Editing a minibinder against a cyanobacterial PIN domain protein

The starting design is a 69-residue minibinder that rests a helix and a three-stranded sheet against its target, a PIN domain-containing protein from Cyanophyceae.

Target sequence: MLKPLWLRFEAGTLEIVSSELTLMETLVAPLKNADDLLEDAYENLLAQIRLIPIALPTLREAARLRAETNLKTPDALHAATALLASFQMFVTNDYDYKRIPGLPAVILREVMES

Starting design: MTEEERKELIEKYLEILEKLYKKLIEEKDVDNVYVDLKQEHDGEEYTFVAGLDKKGNIFFHLYNSSKLN

This is the structural model for those sequences.
């Protein structure tokens, strides 16, 4: 039985998995603002998340993606993570992704209209 | 972006993820899906990234992509 994602998260039946890049991006704002309470709250959340390491093969693939596209570094790292993890589908609203060899890119609007 | 605006945007994207789960994982029997959606807010570009699989694992993150290169 399918449940809304927020209900599954609240019930503890949903595990959040993310890239190690997410840790860096999440902590920038509280560090910038010296907001110790927010930083501690985010550190507690991040400790409950399974983080996929950014490894050397990920960096090499991200470099190839940037050489072939206009992707910025964060996008290239996330796309590289998806490629190396063998995700079956890559949903995007950016048509540049359809030009990446081997990436099974589909456009969000086309999915929603089907 | 304020924290309130960020939370509202994340909630919007989570609704989109639910629809993608139904259309791709349930209906088309896809094992896992990666998502990368771009949006402009106040003249800056933000990117929502997410991953979904049949086991019920999910990750997502929203970040300001116009300030990174």
């Amino acid at each position: 039985m399918l449940k809304p994602l927020w209900l599954r998260f609240e019930a503890g039946t949903l595990e959040i998995v993310s890239s190690e890049l997410t840790l860096m991006e999440t902590l920038v704002a509280p560090l910038k603002n010296a907001d110790d309470l927010l930083e501690d709250a985010y550190e507690n959340l991040l400790a409950q998340i399974r983080l996929i390491p950014i490894a050397l093969p990920t960096l090499r693939e991200a470099a190839r993606l940037r050489a072939e596209t206009n992707l910025k570094t964060p996008d290239a790292l996330h796309a590289a993570t998806a490629l190396l993890a063998s995700f079956q589908m890559f949903v995007t609203n950016d048509y540049d992704y359809k030009r990446i060899p081997g990436l099974p890119a589909v456009i969000l609007r086309e999915v929603m209209e089907s | 972006m304020t924290e309130e605006e960020r939370k509202e945007l994340i909630e919007k994207y989570l609704e989109i993820l639910e629809k993608l789960y139904k259309k791709l994982i349930e209906e088309k029997d896809v094992d896992n899906v990666y998502v990368d959606l771009k949006q402009e807010h106040d003249g800056e570009e933000y990117t929502f990234v997410a991953g979904l699989d049949k086991k019920g694992n999910i990750f997502f993150h929203l970040y300001n992509s116009s300030k990174l290169n």

The binder's first strand pairs, backbone to backbone, with the target strand around Met89 and Val91. Its helix lies against target Leu108, Val111 and Met112 and also reaches the target's N-terminal stretch. Its third strand runs past target Val17 toward the helix carrying Thr22 and Glu25. All structures and binding effects here are computed, and however believable they look, none has been measured.

1. The first mutant is Val33Gln, replacing a first-strand valine that sits against target Met89 and Val91. Predicted affinity is far lower than for the starting design, so valine stays. The mutant cannot be placed reliably on the target, leaving no new contacts to read. A polar amide probably suits this greasy patch poorly, since it would shed water without finding a hydrogen-bond partner.

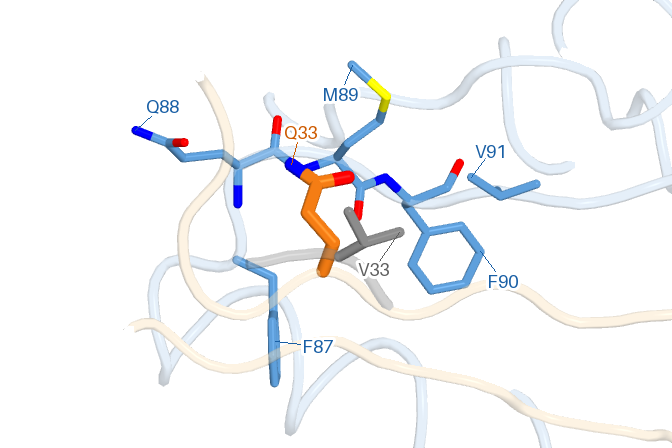
Val33Gln overlaid on the earlier pose near target Met89 and Val91, with the old side chain gray, the new one orange and target residues blue. Dashes in these pictures mark polar contacts in a single prediction; the text follows the consensus of the predictions, so the two can differ.

2. Leu37Ser changes a residue farther along that strand, where leucine contacts target Thr92, Asn93 and Leu108. Predicted binding is greatly reduced, and the edit is dropped. No dependable bound arrangement emerges here either. The likely cost is buried surface, as serine is too short and polar to stand in for leucine.

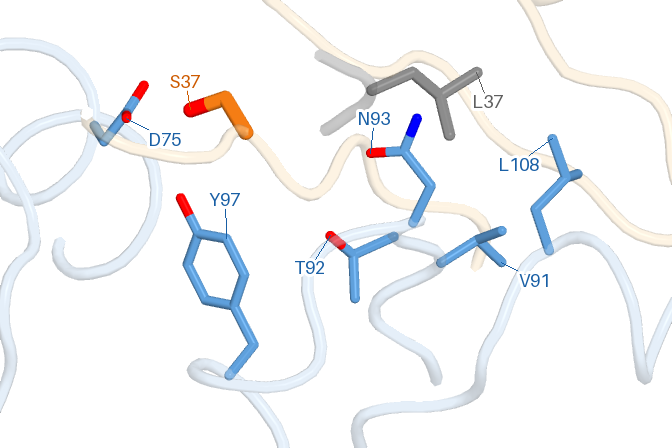
Leu37Ser overlaid on the earlier pose, with target Thr92, Asn93 and Leu108.

3. Val35Pro replaces a first-strand valine that only grazes target Val91. This mutant has much lower predicted affinity, and the starting design stands. Its position on the target is uncertain, but the backbone is a reasonable suspect: proline lacks an amide hydrogen and restricts the chain's angles, which could distort the strand that pairs with the target.

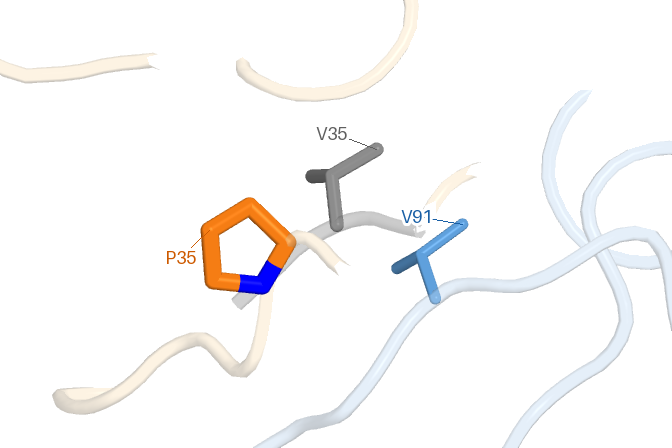
Val35Pro overlaid on the earlier pose beside target Val91.

4. In Tyr34Leu, the outgoing tyrosine hydrogen-bonds to target His78 and nestles among His78, Ala82, Phe87 and Phe90. Predicted binding is essentially unchanged, so tyrosine is retained. Leucine gives up the hydrogen bonding to His78 but still touches the same side chains and preserves the backbone pairing. This suggests that filling the pocket matters more than the hydroxyl does.

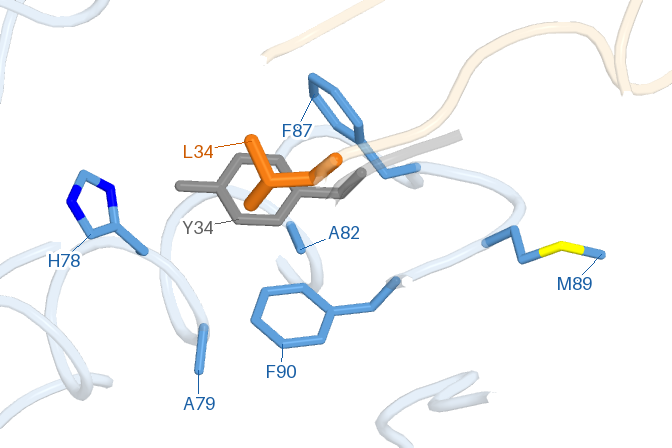
Tyr34Leu among target His78, Ala82, Phe87 and Phe90.

5. Next is Asp36Phe. This first-strand aspartate lies against target Phe90 and Tyr97, hydrogen-bonds to the latter, and sits near the like-charged target Asp75. Predicted affinity is higher, making this the best design so far. Phenylalanine keeps the backbone hydrogen bonds and contacts target Asp75, His78, Phe90 and Tyr97. Relief of charge repulsion and a ring among aromatic neighbors probably outweigh the lost bond to Tyr97.

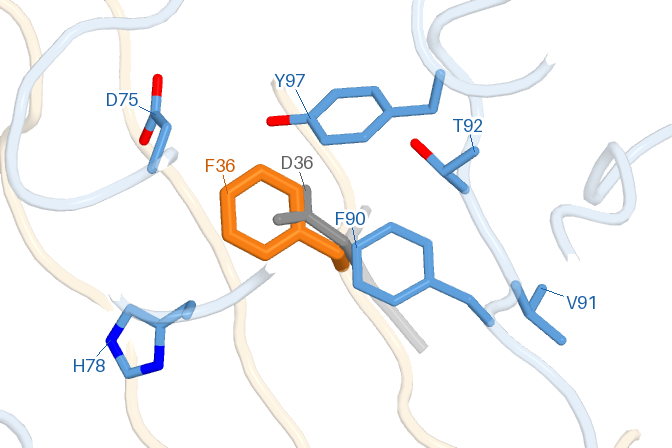
Asp36Phe with target Asp75, His78, Phe90 and Tyr97.

6. With Phe36 carried forward, Tyr34Val revisits the tyrosine lodged among target His78, Ala82, Phe87 and Phe90. Predicted binding is reduced, and the edit is discarded. Valine maintains the strand pairing but does not reach His78, and binder Phe36 loses touch with that histidine too. Since leucine is tolerated in the earlier background, the pocket seems to need more length than valine offers.

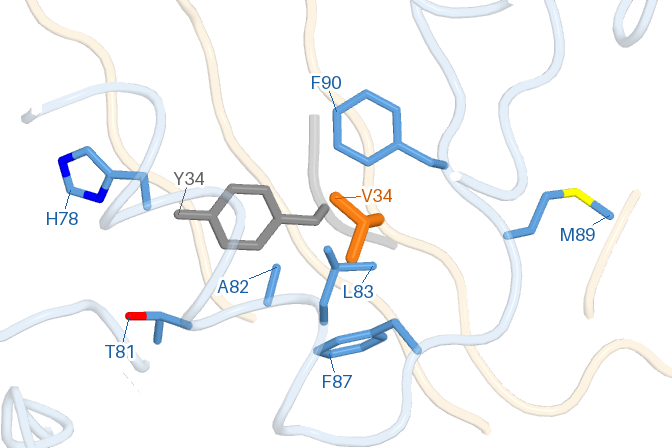
Tyr34Val with target His78, Ala82, Phe87 and Phe90.

7. Val35Ala trims the valine that has only marginal contact with target Val91. The result is lower predicted affinity, so valine remains. Alanine brushes Val91 in much the same way, and the contacts do not explain the drop. Valine favors strand geometry more than either alanine or proline, which could account for both results here.

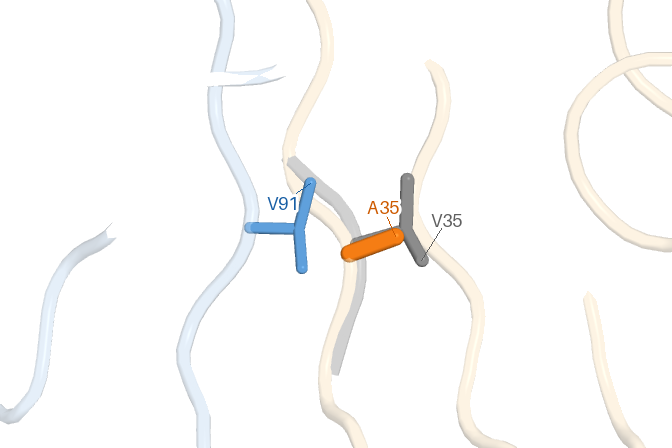
Val35Ala beside target Val91.

8. Gly51Thr adds a side chain on the second strand, where glycine makes no consistent contact with the target. Predicted binding is improved, and Thr51 joins Phe36 in the best design so far. Threonine hydrogen-bonds to the backbone of target Val17 and leans on target Phe87, while binder Phe59 gains contact with target Ile49. A hydroxyl and a methyl appear well matched to this partly polar spot, and threonine may also steady the strand.

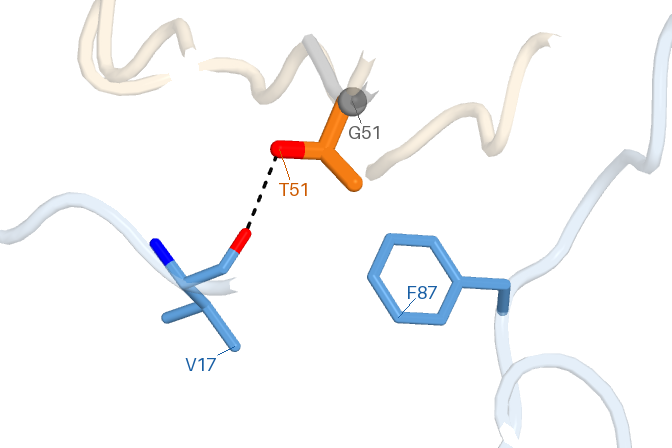
Gly51Thr with target Val17 and Phe87.

9. Ile58Val shortens a third-strand residue that now rests on target Leu5. Predicted affinity is about the same, and the edit is not adopted. Valine makes only glancing contact with target Trp6 and Leu7, so the isoleucine's contact with Leu5 apparently contributes little.

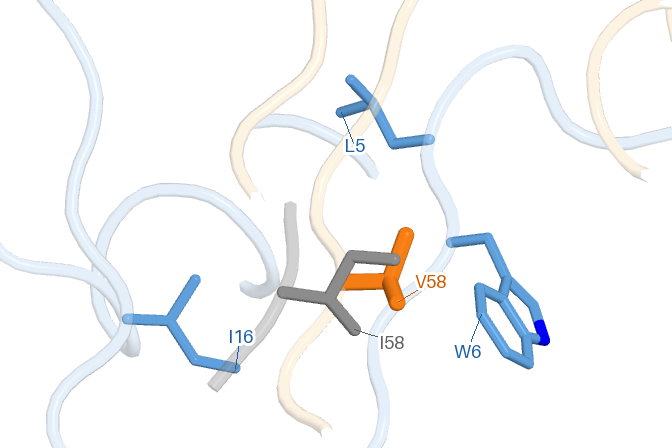
Ile58Val near target Leu5, Trp6 and Ile16.

10. Leu37Met swaps the leucine against target Thr92, Asn93 and Leu108 for a more flexible side chain. There is no real change in predicted binding, and leucine stays. Methionine keeps those contacts and adds target Val91, while elsewhere binder Glu18 forms a salt bridge with target Arg8, without evident benefit. Unlike serine, methionine presumably supplies enough hydrophobic bulk to do leucine's job.

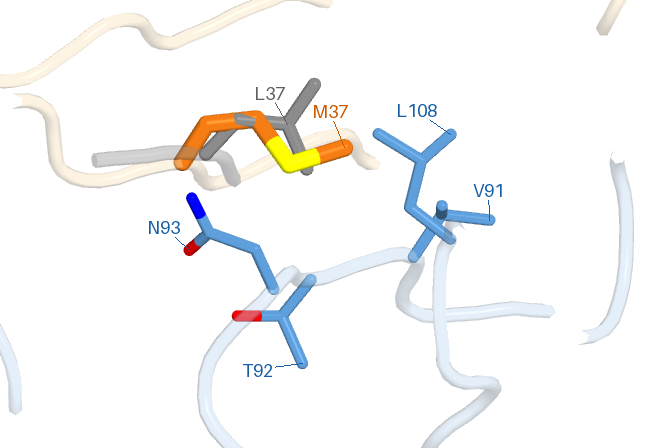
Leu37Met with target Val91, Thr92, Asn93 and Leu108.

11. Lys19Pro puts proline into the binder's helix, where lysine lies against target Met112. Predicted affinity holds roughly level, and the edit is not carried forward. Proline still touches Met112. It usually strains a helix, and the contacts do not explain why no penalty appears, so I would not draw a general rule from this.

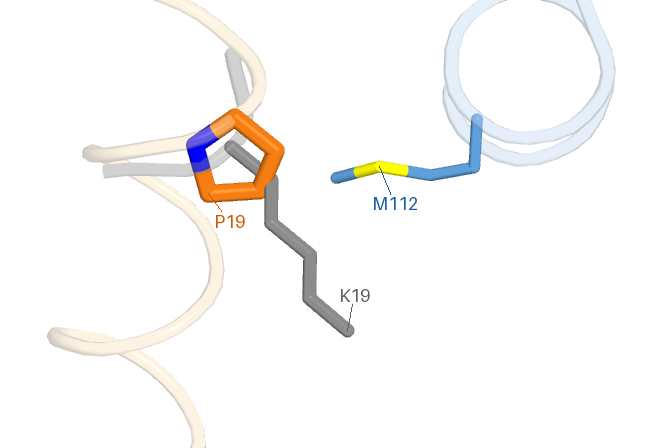
Lys19Pro beside target Met112.

12. Val49Leu enlarges a second-strand residue that touches target His78. This leaves predicted binding effectively unchanged, so valine is kept. Leucine reaches target Thr22 as well as His78, and binder His61 gains a hydrogen bond to target Thr26, but the backbone of binder Phe36 loses its bond to target Thr92. The gains and losses may simply cancel.

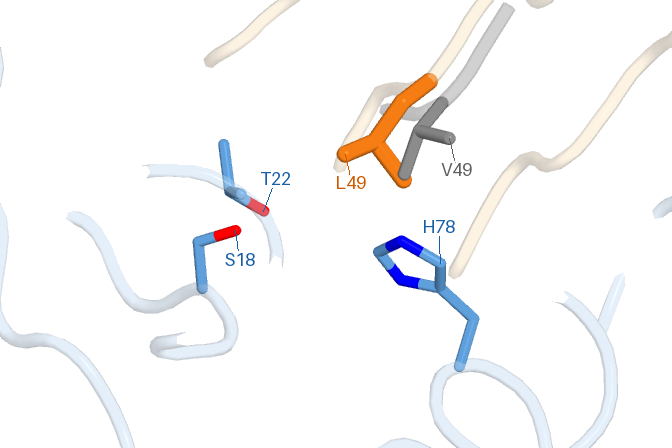
Val49Leu with target Ser18, Thr22 and His78.

13. Tyr63Lys replaces a third-strand tyrosine that, in the best design so far, touches and hydrogen-bonds to target Glu25. Predicted affinity is much higher, and Lys63 is carried forward with Phe36 and Thr51. Lysine forms a salt bridge with Glu25. Elsewhere, binder Asp53 engages target Glu15 and Ile16, and binder Lys67 is no longer close to the like-charged target Lys32. The new charge pair is the likeliest cause, though these other shifts may contribute.

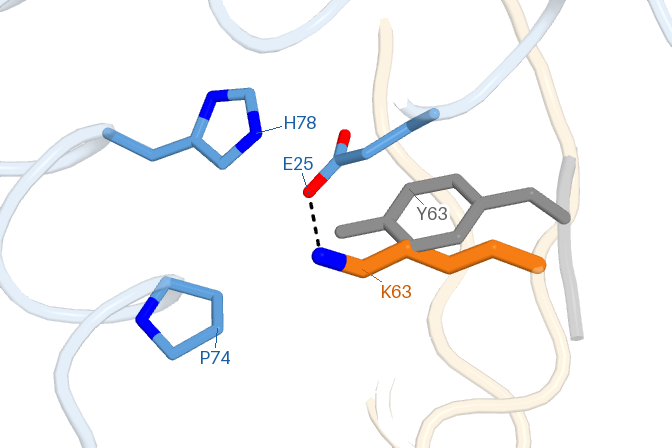
Tyr63Lys with target Glu25, Pro74 and His78.

14. Leu37Ile exchanges the leucine contacting target Thr92, Asn93 and Leu108 for its isomer. Predicted binding is reduced, so leucine remains. Isoleucine loses Thr92, and in the binder's helix Ile16 parts from target Leu108 and Leu20 from target Met112. Given that methionine is tolerated, branching next to the backbone seems to fit this site less well, even with hydrophobicity preserved.

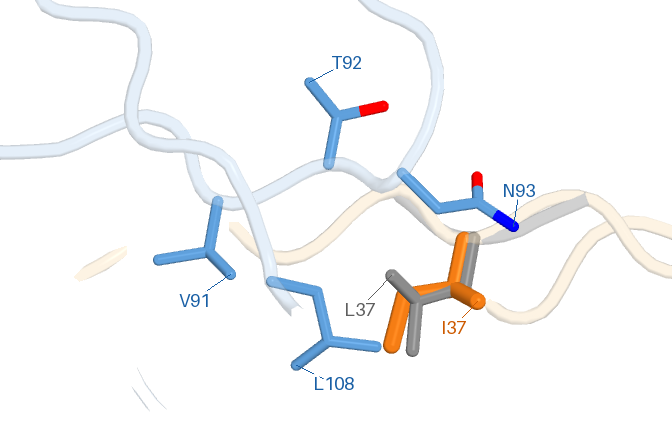
Leu37Ile with target Val91, Thr92, Asn93 and Leu108.

15. Phe59Leu alters a third-strand residue whose ring contacts target Ile16, Thr22, Leu46 and Ile49. Predicted affinity comes out far lower, and phenylalanine is retained. Leucine reaches only Ile16 and Ile49, and binder Asp53 loses its hold on target Glu15. The larger ring is probably needed to span this mostly hydrophobic patch.

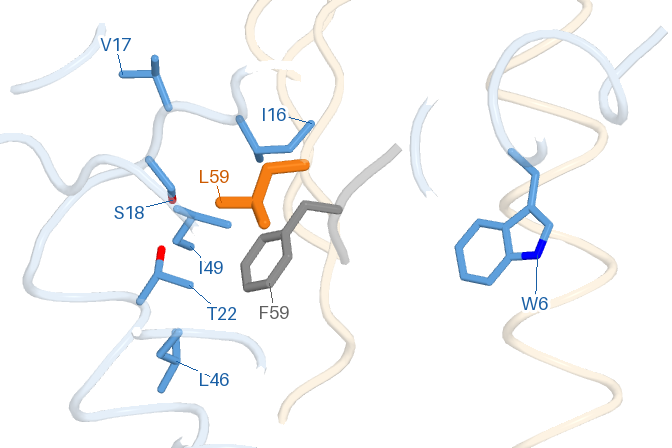
Phe59Leu among target Ile16, Thr22, Leu46 and Ile49.

16. In Lys23Leu, the original helix residue lies along target Val111 and Met112 and hydrogen-bonds to the backbone of target Ser114. Predicted binding is sharply reduced, and the edit is rejected. Leucine just skims Val111, while binder Leu20 and Leu24 lose contact with target Val111 and Met89, respectively. New contacts elsewhere do not compensate. Lysine likely works here by combining a long hydrocarbon stem with a polar tip.

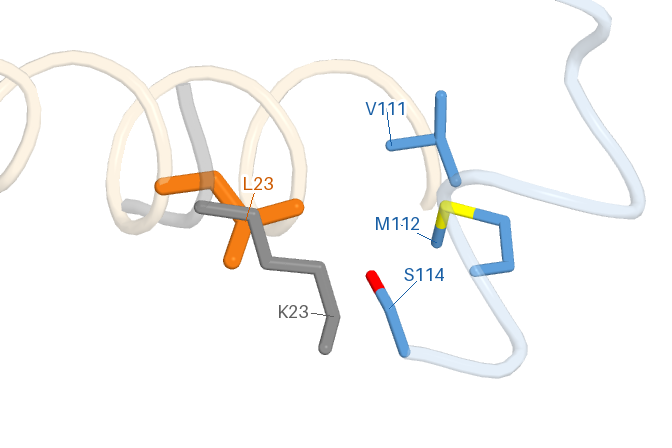
Lys23Leu with target Val111, Met112 and Ser114.

17. Phe60Leu replaces a third-strand ring that has only faint contact with target Pro4 and Leu5. The mutant's predicted affinity is much lower, so Phe60 stays. Leucine still grazes Leu5, and that small local change does not explain the result. Binder Ile10 and Asp53 lose contact with target Leu2 and Glu15, respectively, hinting that the ring may support the binder's own fold and so position other residues.

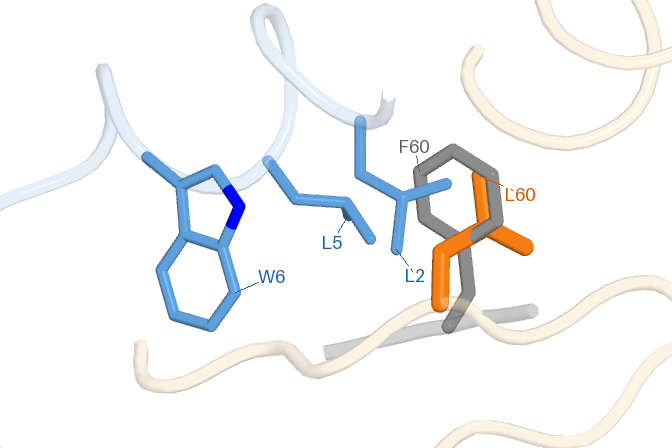
Phe60Leu near target Leu2, Leu5 and Trp6.

The best design overall is mutant 13, which carries Asp36Phe, Gly51Thr and Tyr63Lys. Its predicted affinity is far higher than the starting design's, and its interface is modelled with confidence.

Final design: MTEEERKELIEKYLEILEKLYKKLIEEKDVDNVYVFLKQEHDGEEYTFVATLDKKGNIFFHLKNSSKLN

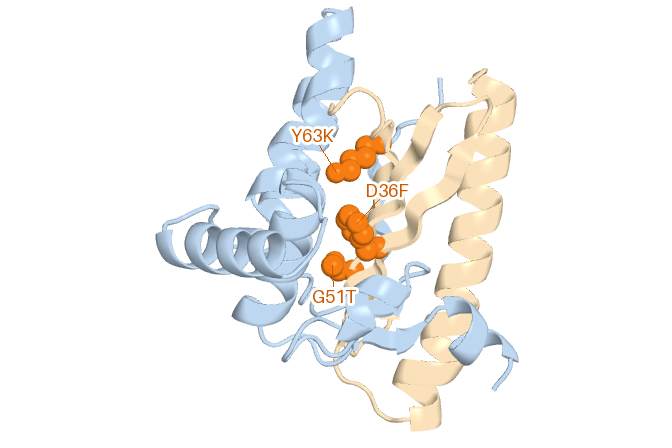
The whole final complex, with the target pale blue, the binder pale orange and the side chains that differ from the start as orange spheres.

For this target, the predictions favor a binder strand that pairs with target Met89 and Val91 and carries mostly hydrophobic side chains. On the binder, that means valine at 33, tyrosine or leucine at 34, a strand-friendly valine at 35, phenylalanine at 36, and leucine or methionine at 37. Around this strand, they favor binder Thr51 against target Val17 and Phe87, the full rings of binder Phe59 and Phe60, a lysine at 63 facing target Glu25, and another at 23 reaching the target's C-terminus.

The predictions argue against an acid at binder position 36, close to target Asp75, and against polar replacements at 33 or 37. They also disfavor valine at 34, proline or alanine at 35, isoleucine at 37, and leucine at 23, 59 or 60. Binder positions 19, 49 and 58 each tolerate the one edit tried, without gain. Light contact alone does not make a position free to change: binder Val35 and Phe60 hardly meet the target, yet replacing either lowers predicted affinity.